# Substitutions in an antibody Fv against a DUF2795 domain-containing protein

The target is a DUF2795 domain-containing protein from Burkholderiaceae.

Target sequence: MTASGIPGESIDLQIADVLSEVQFPTNKDALVDAAREAGASNEVLAMLDGMPEQDYIDIESVTRLIGGSFSPGLGI

Starting Fv (residues labelled VH or VL, numbered sequentially along each chain): VH: QVQLVQSGAEVKKPGASVKVSCKASGYDIESAIMHWVRQAPGQGLEWMGETIIFFGKTTYNEKFKGKATMTRDTSTSTAYMELSSLRSEDTAVYYCTIETVAPAYTTYWGQGTLVTVSS VL: DIVMTQTPLSLSVTPGQPASISCRSSQSLVLPLVPPRLEWYLQKPGQSPKLLIYKVSNRASGVPDRFSGSGSGTGFTLKISRVEAEDVGVYYCFQLSFSPFTFGGGTKLEIK

In silico complex, binder last:
């Protein structure tokens, strides 16, 4: 069950929701595929696809890159 | 293997500026998040801000907005921090540090750069 | 800003004996789906800080297993099961759960 695109939810939470079933370590392509399967919004898919080509060891390694730092005002 | 080498110590007068460099080797800096941390003489550590190197996105500690400017040049694997309008209370050792995630999470620290501001 | 309060401010330990350092945050460090981003550092005399523990309880690569971290919410502990002479220095906790990221005030460990 994906919560991607829920109004008012922080981008960090939206990313965490669509990647909740992912097994780490993984790579960017696998993250995009998993998020698409989980019904992520086009915005979330674009953010994931824009990440560097590297191994990701946990969900935090993803949200540290594209979570709150990309979303204006998400420090709330 | 991973190494951060910072520019040498600086002595400055109040009102001047200084630019500290931090050159990374042994790691693809674009895969890292860099932080700057200061330590005044005999004091503890204070976080100044972070840069997500891949995107060039910097988040400052509000205390240092307008004082510090953090930049990077990925082609030379070098990050920079410029301090403006220096005052005596800016005297400190300034560290660059990166957090890395693969193959396992860790942090690497530069050797520190002493900036002394004296009248 | 989240204030990180370390206790004790200093301790003096006989080699081979345990040590315990406490770190308390002024607000909960809980994050969704991941452990709190709470780290422990050792700064040996004249050196840069070195990571010991990340995400509350994970030892960084190369850190001896006599170091362990625990805690949740607002209270965190670093334990050294058997202090060695090389453990001398200042220990800092550091939170990266919420910006601005903040260090504790430090705990100086000495050998007696």
């Amino acid at each position: 069950m994906t919560a991607s695109g829920i109004p008012g939810e922080s981008i960090d939470l939206q990313i965490a929701d669509v990647l909740s079933e992912v097994q780490f370590p993984t790579n960017k392509d696998a993250l995009v595929d998993a998020a698409r399967e989980a019904g992520a919004s086009n915005e979330v898919l674009a953010m994931l696809d824009g990440m560097p080509e590297q191994d990701y060891i946990d969900i935090e390694s993803v949200t540290r890159l594209i979570g709150g730092s990309f979303s204006p005002g998400l420090g709330i | 293997q991973v190494q951060l080498v910072q520019s040498g110590a600086e002595v400055k007068k109040p009102g001047a500026s200084v630019k500290v460099s931090c050159k990374a080797s042994g790691y693809d800096i674009e895969s890292a998040i860099m932080h700057w941390v200061r330590q005044a003489p005999g004091q503890g550590l204070e976080w100044m801000g972070e840069t997500i190197i891949f995107f060039g996105k910097t988040t400052y500690n509000e205390k240092f907005k307008g004082k510090a400017t953090m930049t990077r040049d990925t082609s030379t694997s070098t990050a920079y921090m410029e301090l403006s309008s220096l005052r005596s209370e800016d005297t400190a050792v300034y560290y660059c540090t990166i957090e890395t995630v693969a193959p396992a999470y860790t942090t690497y620290w530069g050797q520190g750069t002493l900036v002394t501001v004296s009248s | 800003d989240i204030v990180m309060t370390q206790t004790p401010l200093s301790l003096s330990v006989t080699p081979g004996q345990p040590a315990s350092i406490s770190c308390r945050s002024s607000q909960s460090l809980v994050l969704p789906l991941v452990p709190p981003r709470l780290e422990w550092y050792l700064q040996k005399p004249g050196q840069s800080p070195k990571l010991l523990i990340y995400k509350v309880s994970n030892r960084a690569s190369g850190v001896p297993d006599r170091f362990s971290g625990s805690g949740s919410g607002t209270g965190f502990t670093l334990k050294i099961s058997r202090v060695e002479a090389e453990d001398v220095g200042v220990y800092y906790c550091f939170q990266l759960s919420f910006s601005p990221f903040t260090f504790g005030g430090g705990t100086k460990l000495e050998i007696k």

All structures are predicted, and the binding outcomes are computed from them rather than measured.

## 1. VH I52V + VL F101Y

In the starting parent, VH Ile52 rests on target Leu65, and VL Phe101 grazes target Arg64. The variant is predicted to bind more weakly. VH Val52 still meets Leu65, and VL Tyr101 hydrogen-bonds to Arg64, so the contacts do not explain the decline.

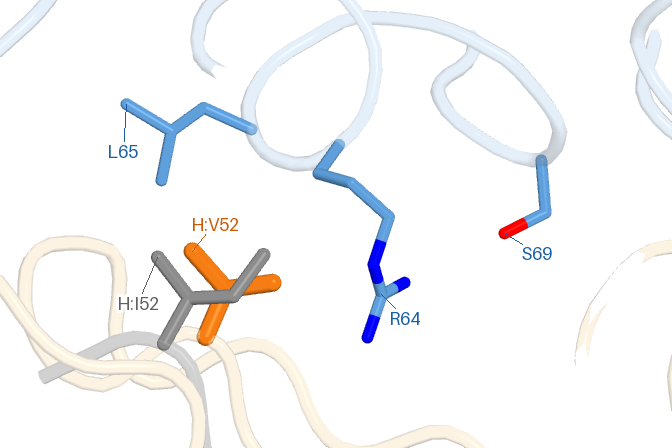
VH I52V (old side chain gray, new orange) with target Arg64, Leu65 and Ser69 (blue). These views use one predicted model apiece and draw its polar contacts as dashes; a bond that most other predictions lack is treated as absent in the text.

## 2. VH S31L

VH Ser31 hydrogen-bonds to target Gln54. The substitution is computed to be favorable, and this variant becomes the parent. Leucine lies against target Pro52 and Gln54, while VL Val34 gains contact with target Glu60 and VL Arg37 loses its packing and salt bridge there. Added nonpolar contact probably outweighs the lost polar bonds.

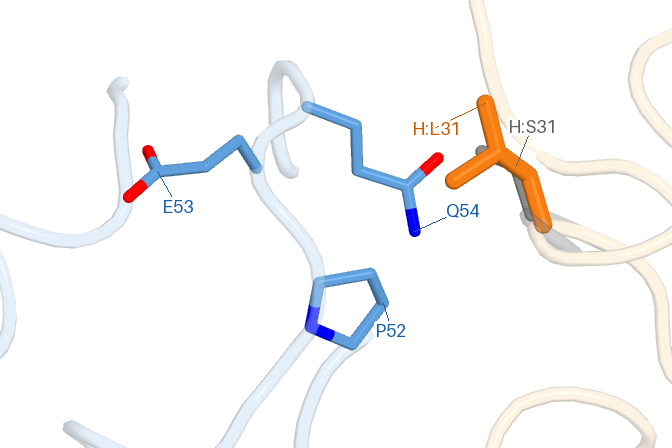
VH S31L with target Pro52, Glu53 and Gln54.

## 3. VH E30D + VH F55N

VH Glu30 has no stable contact, whereas VH Phe55 covers target Gly50, Leu65, Ile66 and Phe70. The pair is expected to hurt. VH Asp30 only brushes target Pro52, and VH Asn55 disengages. Uncovering this hydrophobic patch is the likely cost, although VH Phe54 now reaches Leu65.

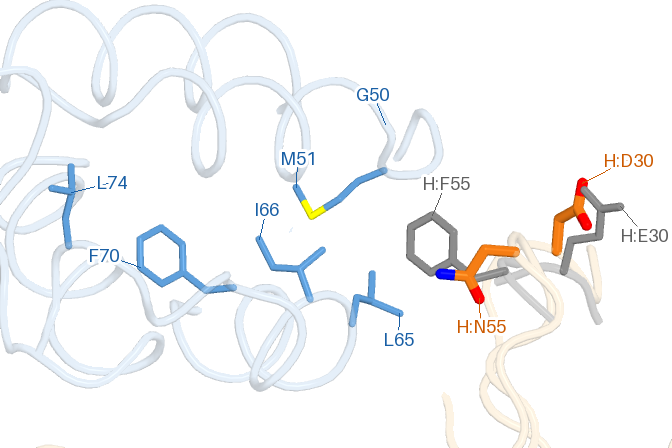
VH E30D + VH F55N with target Gly50, Leu65, Ile66 and Phe70.

## 4. VH K57S + VH V101S

VH Lys57 contacts target Phe70 and hydrogen-bonds to the backbone of target Ser69, while VH Val101 meets target Ile57 and Ser61. Predicted binding is essentially unchanged, and the parent is kept. The pose shifts: VH Ser57 disengages, VH Ser101 retains only Ile57, and VL Pro32 leaves target Leu13. Why these losses are tolerated is unclear.

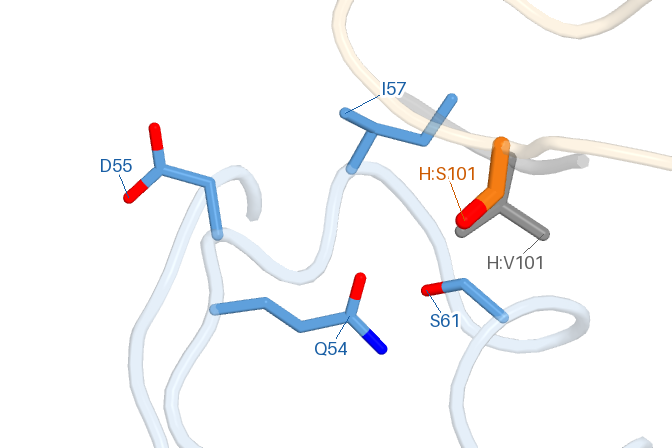
VH V101S with target Ile57 and Ser61.

## 5. VH F54L + VH Y105R

VH Phe54 lies on target Met51 and Pro52, and VH Tyr105 skims target Ile57. The combination is computed to be strongly unfavorable. In a shifted pose, VH Leu54 meets target Pro52 and Leu65, and VH Arg105 approaches target Arg64. VH Ile33 loses Leu65, and VH Val101 trades Ile57 for a backbone hydrogen bond to target Ser61. Charge repulsion and loss of aromatic packing may both contribute.

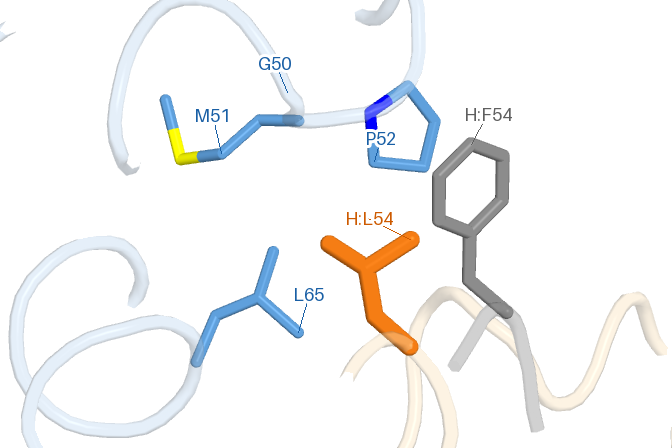
VH F54L with target Met51, Pro52 and Leu65.

## 6. VL S99L

VL Ser99 makes no consistent contact. Leucine is computed to be neutral and is not retained. It only grazes target Ser69 through Pro72, probably burying too little surface to matter.

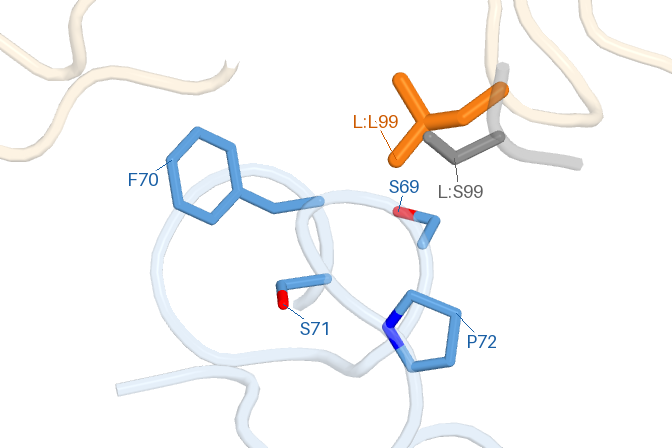
VL S99L with target Ser69, Phe70, Ser71 and Pro72.

## 7. VH L31H + VL F101Y

VH Leu31 sits against target Pro52 and Gln54, and VL Phe101 lightly touches target Arg64. Weaker binding is predicted. VH His31 contacts and hydrogen-bonds to Gln54 but loses Pro52. VL Tyr101 hydrogen-bonds to Arg64, and VL Arg37 regains its salt bridge to target Glu60. These polar bonds may not repay the cost of shedding water and losing the proline contact.

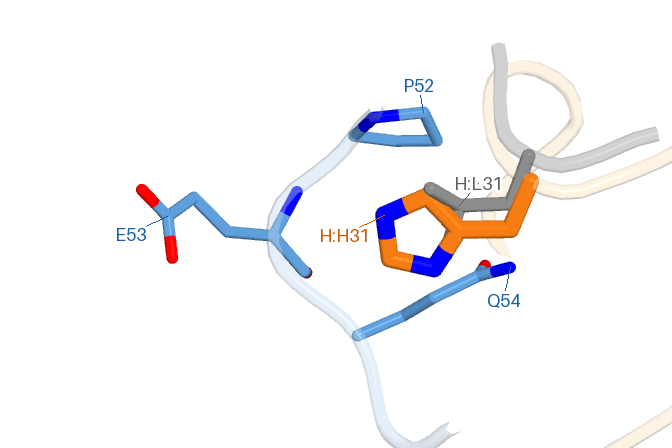
VH L31H with target Pro52, Glu53 and Gln54.

## 8. VH L31Y + VL P35K

VH Leu31 contacts target Pro52 and Gln54, while VL Pro35 just reaches target Glu60. These substitutions are expected to hurt. VH Tyr31 keeps the same partners, and VL Lys35 adds a backbone hydrogen bond to Glu60, leaving no evident cause among the contacts.

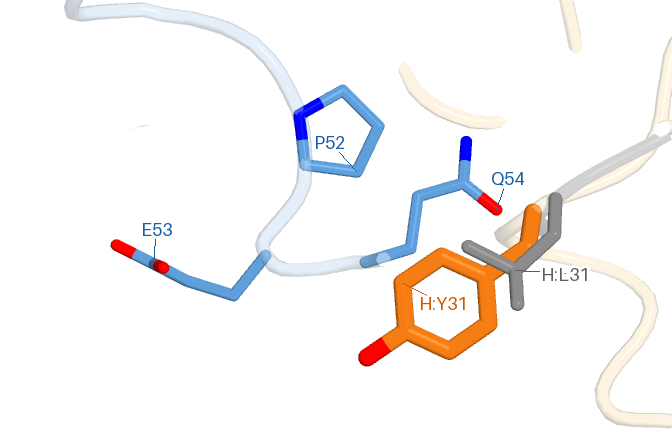
VH L31Y with target Pro52, Glu53 and Gln54.

## 9. VH I52V + VH F54L

VH Ile52 abuts target Leu65, and VH Phe54 covers target Met51 and Pro52. This variant is predicted to bind much more weakly. VH Val52 keeps Leu65, but VH Leu54 holds only Pro52. VH Ile33 loses Leu65, and VH Val101 switches to it from target Ile57. Shrinking these neighbors together probably loosens the hydrophobic cluster.

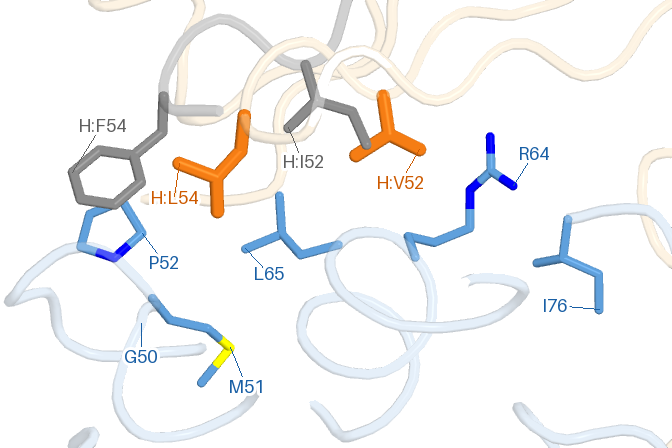
VH I52V + VH F54L with target Met51, Pro52 and Leu65.

## 10. VH F55Y + VH P103I

VH Phe55 spans target Gly50, Leu65, Ile66 and Phe70, and VH Pro103 brushes target Ile57. The computed effect is strongly unfavorable. VH Tyr55 retains only Leu65 and Ile66, VH Ile103 remains marginal, and VH Val101 loses Ile57. The hydroxyl may suit the nonpolar patch poorly, or removing proline may loosen CDR-H3.

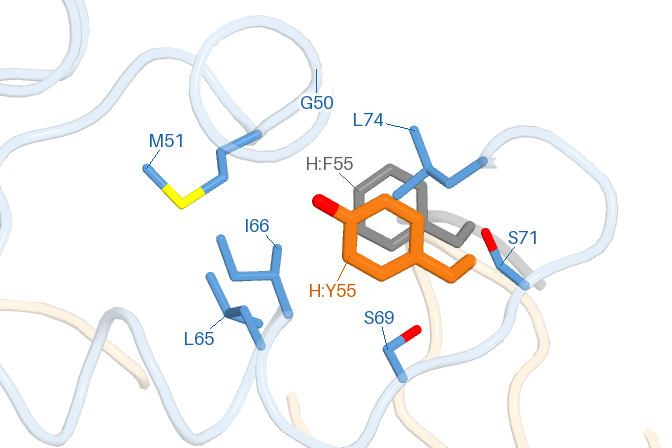
VH F55Y with target Gly50, Leu65 and Ile66.

## 11. VL L31Y

VL Leu31 has no persistent partner on the target. Little change in binding is predicted, so the parent stays. Tyrosine reaches target Glu9, Asp12, Leu13 and Phe70, and VL Pro35 settles against target Glu60. The cost of covering acidic side chains may offset the added packing.

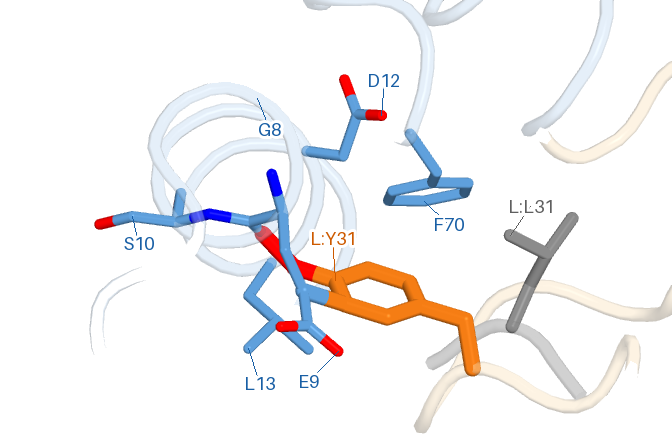
VL L31Y, with the old binder overlaid on the new pose, beside target Glu9, Asp12, Leu13 and Phe70.

## 12. VH V101D

VH Val101 rests against target Ile57 and Ser61. Aspartate is expected to hurt. It keeps only Ile57, and VH His35 loses its hydrogen bond to target Arg64, although VL Arg37 again pairs with target Glu60. Since serine is tolerated in variant 4, the likely problem is a charge against nonpolar Ile57.

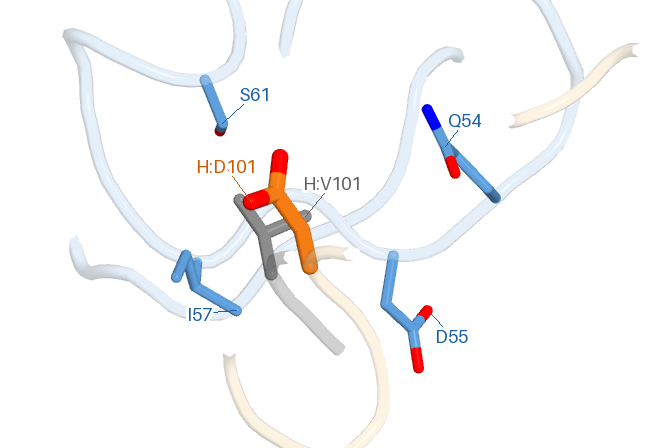
VH V101D with target Asp55, Ile57 and Ser61.

## 13. VL V34I + VL F101L

VL Val34 contacts target Glu60, and VL Phe101 skims target Arg64. The pair is computed to be unfavorable. VL Ile34 moves to target Asp12, and VL Leu101 disengages. VL Leu33 gains target Asp17, while VL Pro35 and VL Arg37 close on Glu60. These mixed changes offer no clear explanation.

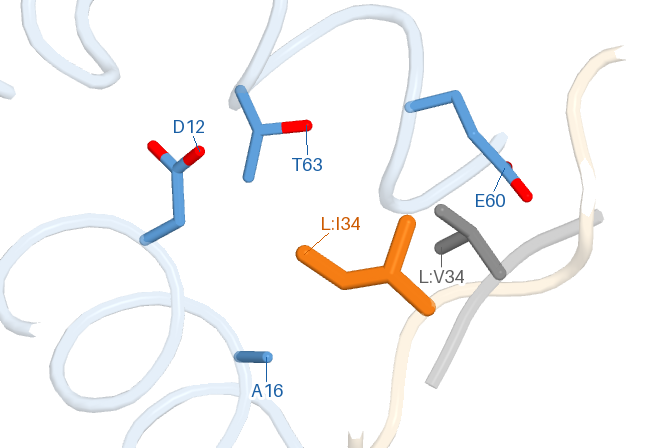
VL V34I with target Asp12, Ala16, Glu60 and Thr63.

## 14. VH I52Q + VH P103L

VH Ile52 leans on target Leu65, and VH Pro103 grazes target Ile57. Much weaker binding is predicted. The modelled complex is too uncertain to assign contacts. A polar amide in the hydrophobic cluster, a more flexible CDR-H3, or both could be responsible.

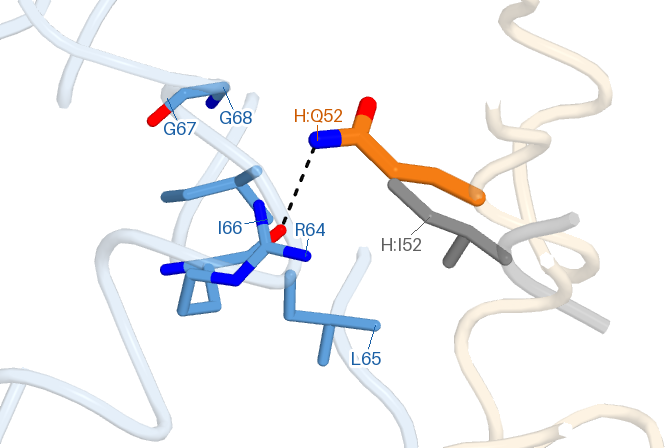
VH I52Q with target Arg64, Leu65 and Ile66.

## 15. VL P35S + VL R37L

VL Pro35 brushes target Glu60, while VL Arg37 hydrogen-bonds to target Thr63 and lies against the like-charged target Arg64. The variant is predicted to bind more tightly and becomes the parent. VL Ser35 hydrogen-bonds to Glu60 through backbone and side chain, and VL Leu37 contacts Glu60 and Arg64. VH Ala102, VL Leu33 and VL Phe101 gain packing against target Asp55, Asp17 and Arg64, respectively. Relieved repulsion and new hydrogen bonding plausibly both contribute.

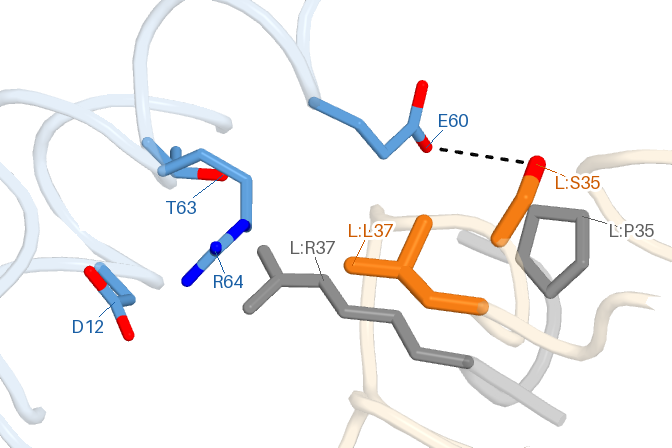
VL P35S + VL R37L with target Glu60, Thr63 and Arg64.

## 16. VL L31Y + VL V34L

In this parent, VL Leu31 touches target Ile76, and VL Val34 touches target Glu60. The substitutions are expected to help and are kept. VL Tyr31 hydrogen-bonds to target Ser10 and meets target Leu13 and Phe70, while VL Leu34 spans target Ala16, Ile59, Glu60 and Phe70. VH Phe54 loses target Met51, and VL Lys55 loses packing against Glu60. Broader nonpolar coverage probably explains the gain. VL L31Y alone is neutral in variant 11, but the parent differs, so neither substitution can take sole credit.

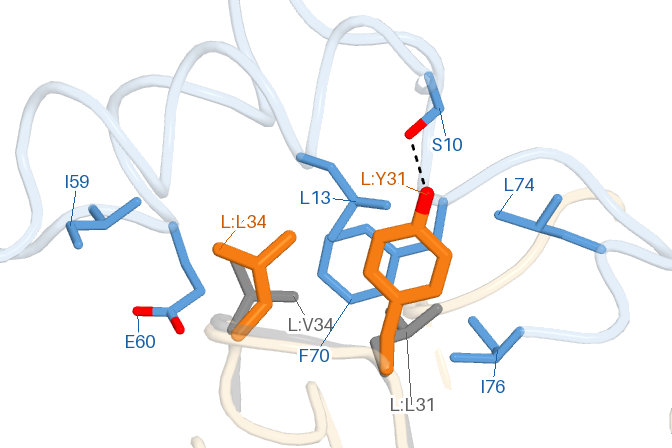
VL L31Y + VL V34L with target Ser10, Leu13, Ile59, Glu60 and Phe70.

## Final design and target preferences

Variant 16 is the best design, combining VH S31L + VL L31Y + VL V34L + VL P35S + VL R37L. It is predicted to bind much more tightly than the starting Fv, with a confidently modelled interface.

Final sequence: VH: QVQLVQSGAEVKKPGASVKVSCKASGYDIELAIMHWVRQAPGQGLEWMGETIIFFGKTTYNEKFKGKATMTRDTSTSTAYMELSSLRSEDTAVYYCTIETVAPAYTTYWGQGTLVTVSS VL: DIVMTQTPLSLSVTPGQPASISCRSSQSLVYPLLSPLLEWYLQKPGQSPKLLIYKVSNRASGVPDRFSGSGSGTGFTLKISRVEAEDVGVYYCFQLSFSPFTFGGGTKLEIK

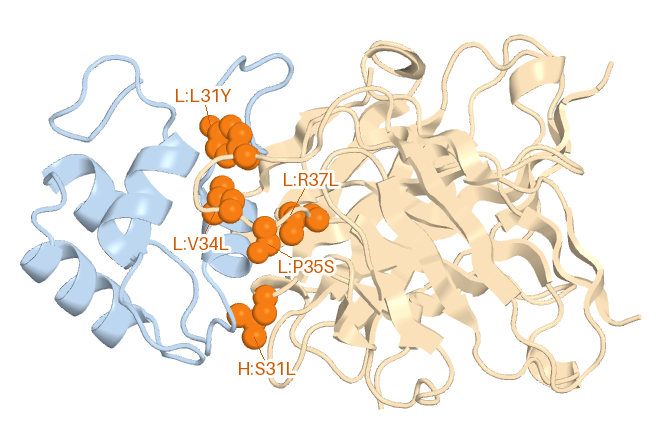
The final complex, with the target pale blue, the binder pale orange and substituted side chains as orange spheres.

The predictions favor a binder that complements target Arg64 with acidic VH Glu50 and VH Glu99 and a hydrogen bond from VH His35. Target Asp58 and Glu60 pair with basic VL Lys55, and Glu60 also takes hydrogen bonds from the small, polar VL Ser35.

Around these charges, the models favor hydrophobic side chains. VH Leu31 and VH Phe54 cover target Pro52, VH Ile33 and VH Ile52 cover target Leu65, and VH Phe55 covers target Gly50 and Ile66. Aromatic VL Tyr31 and aliphatic VL Leu34 and VL Leu37 gather around target Phe70.

The predictions argue against aspartate at VH 101. Less directly, because the evidence comes from paired substitutions, they disfavor positive charge beside target Arg64, smaller or more polar residues at VH 52, 54 and 55, histidine or tyrosine at VH 31, and replacement of VH Pro103 or VL Phe101.